A phenylalanine on a strand near the amino terminus marked this site on the CRISPR-associated endonuclease Cas1 of Helicobacter ganmani. Its ring lay between two loops of the starting binder, a 122-residue nanobody. All the structures and binding effects described here were computed, and none was measured.

The target, possibly a single domain of the protein: MFDAAFRTLFLSTPARLSLEDKHLCIVQKDKESVKIPLVDILCVMLESHQITLTNALLNAFAQYKIILFACDESHLPSGLFMPFLGQFRGFKQ

The starting nanobody: QVQLVETGGGLVQAGGSLRLSCAASGNIDGIVAMGWYRQAPGKQRELVAAIFPGDVKRYADSVQGRFTISRDNAKNAVYLQMNSLTPEDTAVYFCNAVKRIDNHIFSEEHYWGQGTQVTVSS

Modelled complex:
């Protein structure tokens, strides 16, 4: 399988992130919205504390193997979201 | 600027192993990720493996379980251990580094080595 992912996105300003038809949609105040195909994304770094995102987007990130870092005030990674190699859908406990 | 130097490519029999090395030098502050891409003749460059902060790793499906990426932070180096090689792994392998440049979306900058040839014979 060909893996085309190559982008590492640094989101250093306030933004709303959502899923739109297999794209990451990024909305920022007074800026044109940005849509990035999920297949192109390798990793996302959340470097602003004023970023919101939807649960639908998080589930899509897991499906596309996109790694997400939450960063602290110094822009250093402090938390991580990544997929559960398929087991989350079948949680039995 | 960031300079990337790859070593370890060569010719190997199917089923064999190779270890690629890549050392980064120059203005290396701000490198957040390193990895390996490959390009076979007539094909688009594809991800092989990448390593991120905290040694978080991502592999292409085609190499999962056979290849291992690792890092030596003291040497600013990344390695790719390639096991159980097949002729489909034949390609030029490029070291990649991703550097943060500014505080805007699309502020990533990619640096590439010159590539090292890996040839797997049957």
């Amino acid at each position: 399988m060909f893996d085309a992912a190559f982008r590492t996105l640094f989101l250093s300003t306030p933004a709303r992130l959502s899923l739109e038809d297999k794209h990451l949609c990024i909305v920022q105040k007074d800026k044109e919205s940005v849509k990035i195909p999920l297949v192109d994304i390798l990793c996302v770094m959340l470097e602003s504390h004023q970023i919101t995102l939807t649960n639908a987007l998080l589930n899509a990130f897991a499906q596309y193997k996109i790694i997400l870092f939450a960063c602290d005030e110094s822009h250093l990674p402090s938390g991580l979201f990544m997929p559960f190699l398929g087991q989350f859908r079948g949680f039995k406990q | 600027q960031v300079q990337l130097v790859e070593t370890g490519g060569g010719l190997v029999q199917a089923g064999g192993s190779l270890r690629l090395s890549c050392a980064a030098s120059g203005n290396i502050d701000g490198i957040v990720a390193m990895g390996w891409y490959r390009q076979a003749p007539g094909k688009q460059r594809e991800l092989v493996a990448a390593i991120f902060p905290g040694d978080v790793k991502r592999y292409a499906d085609s190499v999962q379980g056979r290849f291992t990426i690792s890092r030596d932070n003291a040497k600013n180096a990344v390695y790719l251990q390639m096991n159980s090689l097949t002729p489909e792994d034949t390609a030029v392998y490029f070291c990649n580094a991703v550097k943060r440049i500014d505080n805007h979306i699309f502020s990533e900058e990619h640096y590439w080595g010159q590539g090292t040839q890996v040839t797997v014979s049957s």

Residues were numbered sequentially along each chain, not by an antibody convention. The phenylalanine was the target's Phe10, flanked by Val32 of the nanobody's CDR1 and Arg100 of its CDR3. CDR2 covered a nonpolar patch on the target that included Leu42, Ile67 and Phe69. Each mutant was compared with its parent, the best design up to that point.

The first mutant changed lysine 57 to isoleucine and arginine 58 to valine in CDR2, and glutamate 108 to leucine in CDR3. The model indicated a greatly weakened interface and could not place the nanobody reliably. Lys57 had only grazed the target, but Arg58 had paired with its Asp3 and hydrogen-bonded to its backbone, while Glu108 had paired with its Arg7. Aliphatic side chains can do neither, though the blame could not be apportioned.

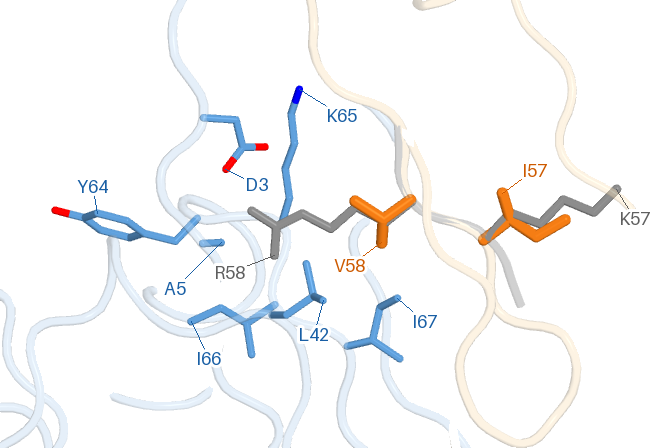
Arginine 58 to valine and lysine 57 to isoleucine, overlaid on the parent's pose near the target's Asp3, Leu42 and Lys65, with old side chains gray, new ones orange and target residues blue. The close-ups each come from a single predicted structure, whose polar contacts are dashed; the discussion ignores those that don't recur across predictions.

Proline 53 to lysine in CDR2, with serine 107 to asparagine and glutamate 108 to arginine in CDR3, gave a much worse predicted binder, again with no trustworthy pose. Pro53 had rested on the target's Met45, Phe69 and Pro77, while Ser107 had merely brushed its Phe10. A charge on that nonpolar surface, or a positive charge facing the target's Arg7, could each have been costly.

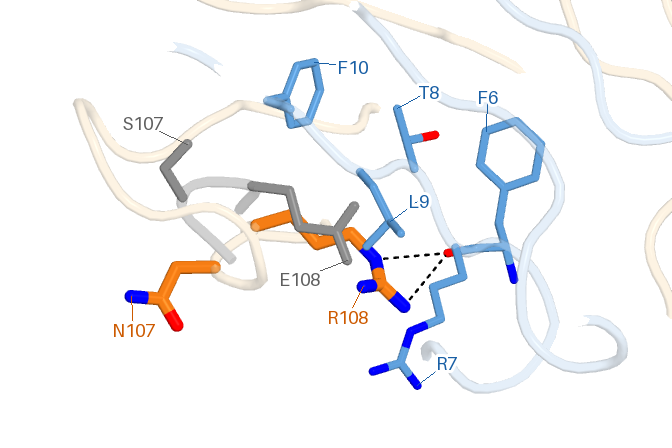
Glutamate 108 to arginine and serine 107 to asparagine, beside target residues Phe6 to Phe10.

After valine 32 to alanine, phenylalanine 52 to glycine and lysine 57 to glycine, modelled binding fell steeply and the pose became uncertain. Val32 had leaned on the target's Phe10, and Phe52, in CDR2, had spanned its Leu42, Cys43, Ile67 and Phe69. The mutant probably gave up too much nonpolar surface, and the glycines may also have loosened the loop.

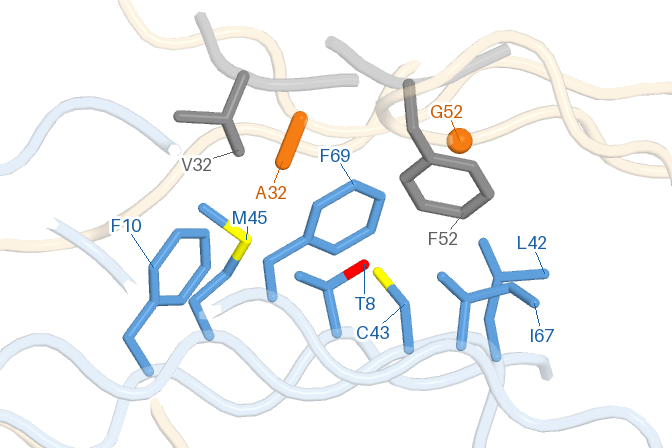
Phenylalanine 52 to glycine and valine 32 to alanine, with the target's Phe10, Leu42, Ile67 and Phe69.

Tyrosine 59 to leucine, in CDR2, left the predicted interface about as strong as before. Neither side chain held a steady contact with the target, which presumably explained the tolerance. The framework's Tyr37 gained a hydrogen bond to the backbone of the target's Ala5, but the parent was kept.

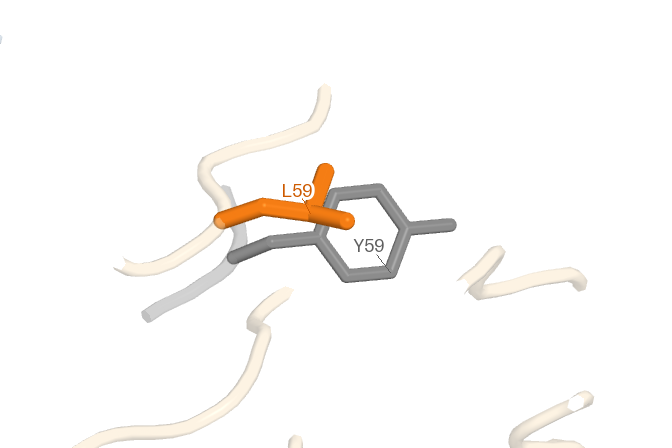
Tyrosine 59 to leucine, with no target residue near enough to draw.

Glutamate 108 to tyrosine, on its own, made a far poorer predicted binder that could not be positioned with confidence. The glutamate had formed a salt bridge with the target's Arg7 and a hydrogen bond to the backbone of its Thr8. Position 108 was thus sensitive in this parent, though lost polar contacts and the bulk of the ring could not be told apart as causes.

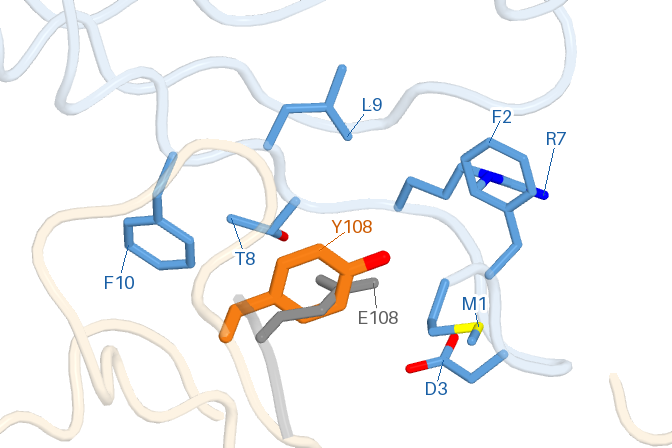
Glutamate 108 to tyrosine, near the target's Arg7, Thr8 and Phe10.

With proline 53 to leucine, computed binding moved neither up nor down to any real extent. Leucine kept the contact with the target's Pro77 but let go of its Met45 and Phe69. Gains elsewhere, including a salt bridge from the framework's Arg45 to the target's Asp3, may have compensated. The parent stood, but proline was evidently replaceable here.

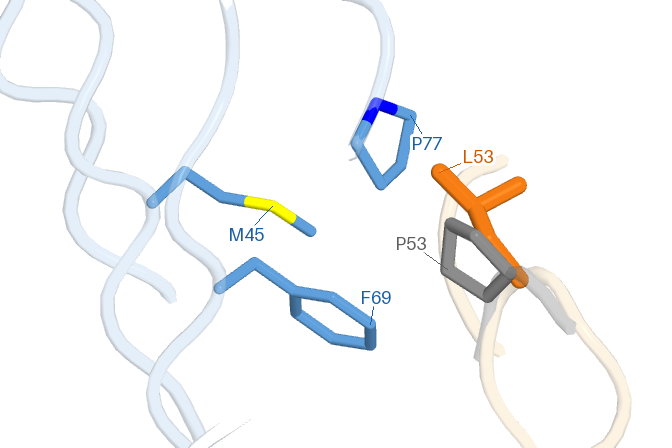
Proline 53 to leucine, facing the target's Met45, Phe69 and Pro77.

Another mutant combined alanine 50 to isoleucine and phenylalanine 52 to leucine in CDR2 with glutamate 108 to arginine. The model predicted a severely weakened interface and settled on no reliable pose. Ala50 had only skimmed the target's Leu42, so isoleucine may have crowded it, while leucine offered the nonpolar patch less surface than Phe52 had. The charge reversal opposite the target's Arg7 might also have sufficed alone.

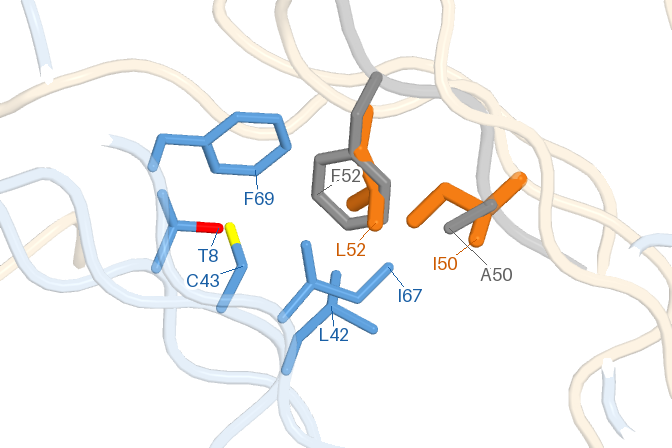
Phenylalanine 52 to leucine and alanine 50 to isoleucine, over the target's Leu42, Cys43, Ile67 and Phe69.

Proline 53 to phenylalanine, with valine 98 to proline and histidine 104 to serine in CDR3, yielded a better predicted binder. Phe53 lay against the target's Phe69 and Pro77, and Pro98 rested on its Thr8, which valine had hardly reached. Position 104 stayed peripheral. The nanobody's Val32 extended to the target's Met45 and Phe69, while its Val56 withdrew from Ile67 and Phe69. Closer nonpolar packing plausibly helped, although no single mutation could be credited. All three passed into the new parent.

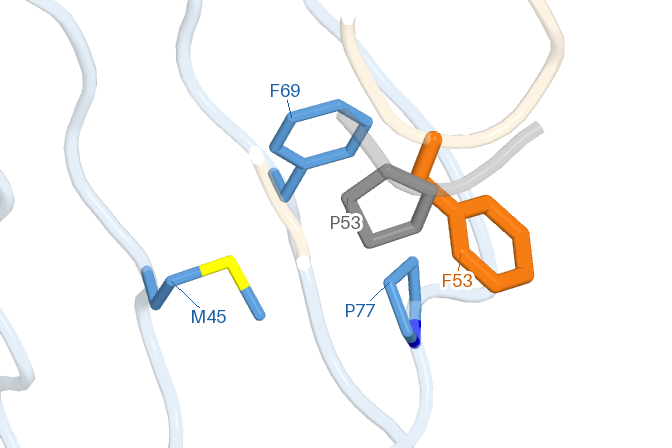
Proline 53 to phenylalanine, beside the target's Met45, Phe69 and Pro77.

Following phenylalanine 52 to valine, modelled binding dropped sharply. Valine still reached the target's Leu42, Cys43, Ile67 and Phe69, but the pose shifted, pulling the nanobody's Val32 off the target's Phe10 and its Phe53 off Pro77. The broad ring had apparently set how the whole nanobody sat, a reading consistent with the earlier glycine and leucine mutants.

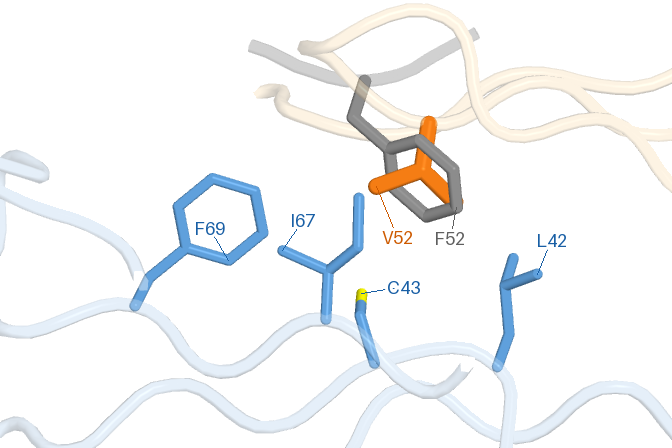
Phenylalanine 52 to valine, against the target's Leu42, Cys43, Ile67 and Phe69.

Arginine 58 to valine, now made alone, weakened the predicted interface. In this parent the arginine lay along the target's Lys65 and hydrogen-bonded to its backbone. Valine touched the target's Ile67 instead, but that nonpolar contact seemed a poor exchange for a long hydrogen-bond donor.

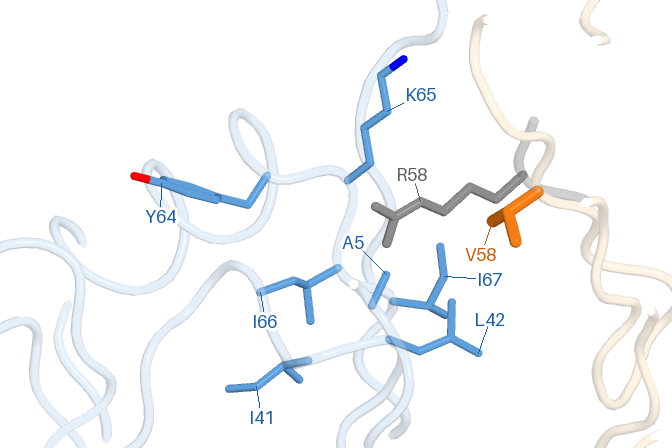
Arginine 58 to valine, near the target's Leu42, Lys65 and Ile67.

Arginine 100 to glycine produced a worse predicted binder. The arginine had served two purposes, lying against the target's Phe10 and forming a salt bridge with its Glu47. Glycine kept no lasting contact, and the hydrogen bonds that the nanobody's Arg58 gained to the target backbone apparently did not make up the loss.

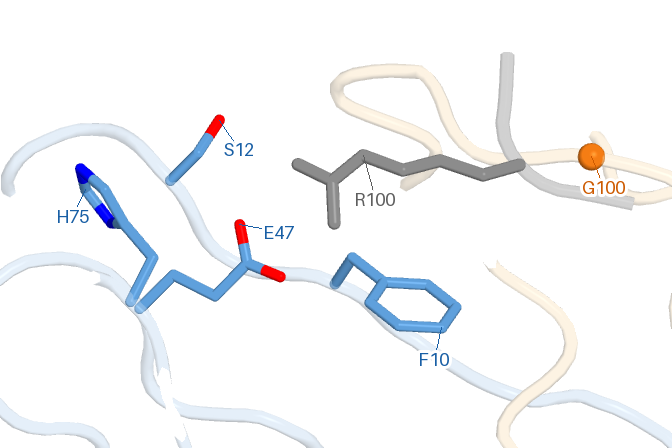
Arginine 100 to glycine, with the target's Phe10 and Glu47.

After arginine 58 to tyrosine, computed binding moved far downward. The tyrosine found no stable partner, so the hold on the target's Lys65 disappeared, and the nanobody's Ala50 also left the target's Leu42. Taken with the valine mutant, this suggested that the position needed arginine's flexible reach and hydrogen bonding, which neither a small branched group nor a ring supplied.

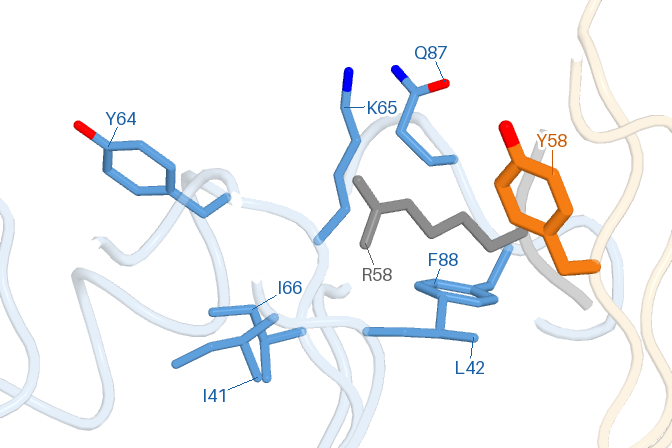
Arginine 58 to tyrosine, near the target's Lys65, Gln87 and Phe88.

Tyrosine 59 to leucine returned alongside serine 107 to glycine and glutamate 109 to tyrosine, both in CDR3, and the model indicated a stronger interface. Where tyrosine had grazed the target's Lys65, Leu59 made a main-chain hydrogen bond with its Gln87. That loop drew in further, with the nanobody's Arg58 bonding to Gln87 and its Phe52 meeting Phe88. Gly107 only skimmed the target, and position 109 stayed clear of it. Leucine alone had been neutral in an earlier parent, so the gain could be assigned only to the set, which was carried forward.

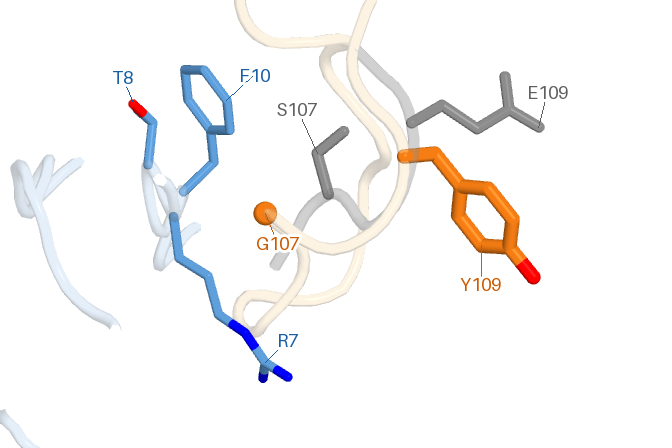
Serine 107 to glycine and glutamate 109 to tyrosine, with the target's Arg7, Thr8 and Phe10.

Valine 56 to glycine, in CDR2, gave a much poorer predicted binder. The valine had sat against the target's Ile67 and Phe88, whereas glycine only brushed its Leu80. The nanobody's Phe52 also lost Phe88, and its Arg58 lost Gln87. This small side chain therefore seemed to brace the target's loop against CDR2.

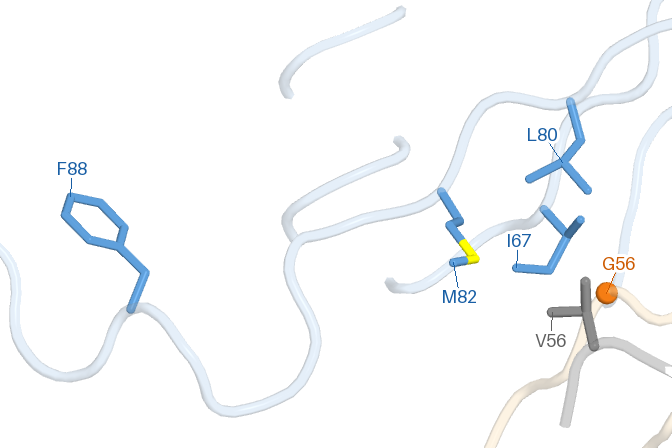
Valine 56 to glycine, among the target's Ile67, Leu80, Met82 and Phe88.

With serine 104 to aspartate, glycine 107 to glutamine and glutamate 108 to proline, modelled binding stayed about level, and the parent was retained. Position 104 lost a main-chain hydrogen bond to the target's Phe10, and Gln107 made no steady contact. Pro108 still touched the target's Arg7 but could form no salt bridge. The contacts did not explain this tolerance, but the charge at 108 was evidently dispensable in this combination.

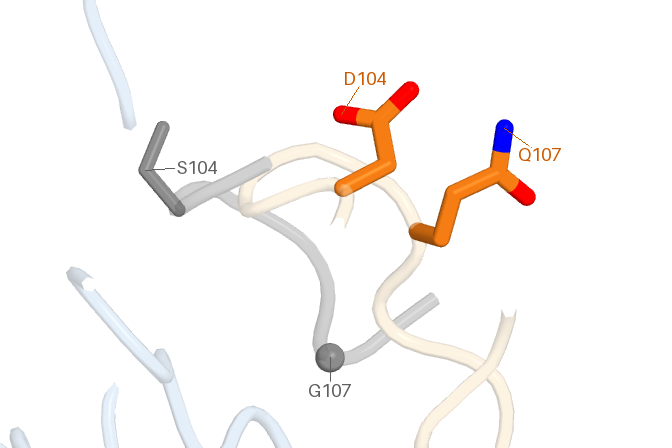
Serine 104 to aspartate and glycine 107 to glutamine, with the parent overlaid on the mutant's pose and no target residue within drawing range.

Lysine 57 to glutamate strengthened the predicted interface, and the mutation was kept. The lysine had just grazed the target's Gln87 and Phe88, whereas Glu57 formed a main-chain hydrogen bond with its Arg89. No salt bridge appeared, so the acid may simply have eased the approach of a loop carrying Arg89 and Lys92. The nanobody's Asp29 and Glu108 also came to rest on the target's Phe10, while its Phe52 released Phe88.

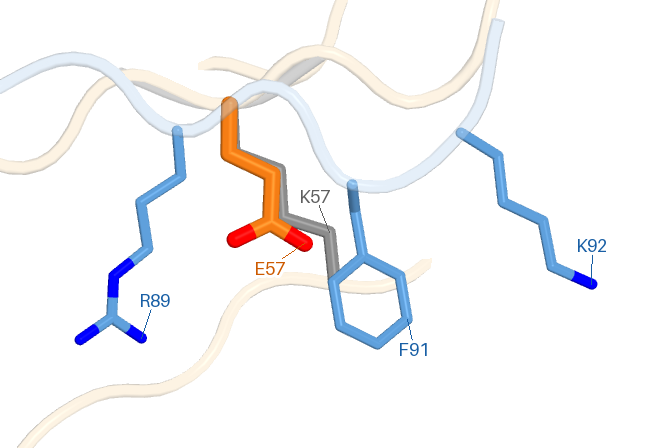
Lysine 57 to glutamate, near the target's Arg89, Phe91 and Lys92.

That mutant was the best design overall, with a confidently modelled interface and far better predicted binding than the starting nanobody. It differed from the start by Phe53, Glu57, Leu59, Pro98, Ser104, Gly107 and Tyr109.

Its sequence: QVQLVETGGGLVQAGGSLRLSCAASGNIDGIVAMGWYRQAPGKQRELVAAIFFGDVERLADSVQGRFTISRDNAKNAVYLQMNSLTPEDTAVYFCNAPKRIDNSIFGEYHYWGQGTQVTVSS

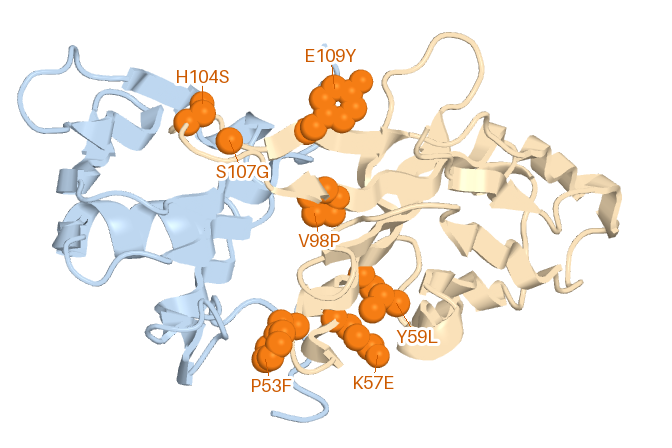
The whole final complex, with the target pale blue, the nanobody pale orange and the side chains that differ from the start as orange spheres.

The predictions favored a binder that covered the target's Leu42, Cys43, Ile67 and Phe69 with a broad aromatic ring at position 52, supported by valine at 56 and a nonpolar residue at 53. They favored arginine at 58 to reach the backbone of the target's Lys65, and arginine at 100 to lie on its Phe10 and pair with its Glu47. Along the target's loop from Gln87 to Arg89, the best design paired main chain to main chain, with glutamate preferred to lysine at 57. Opposite the target's Arg7, glutamate remained the safest choice at 108, although proline was tolerated in one combination. The changes to avoid were shrinking 52 or 56, removing the arginine at 58 or 100, and placing tyrosine at 108, where leucine and arginine also remained suspect.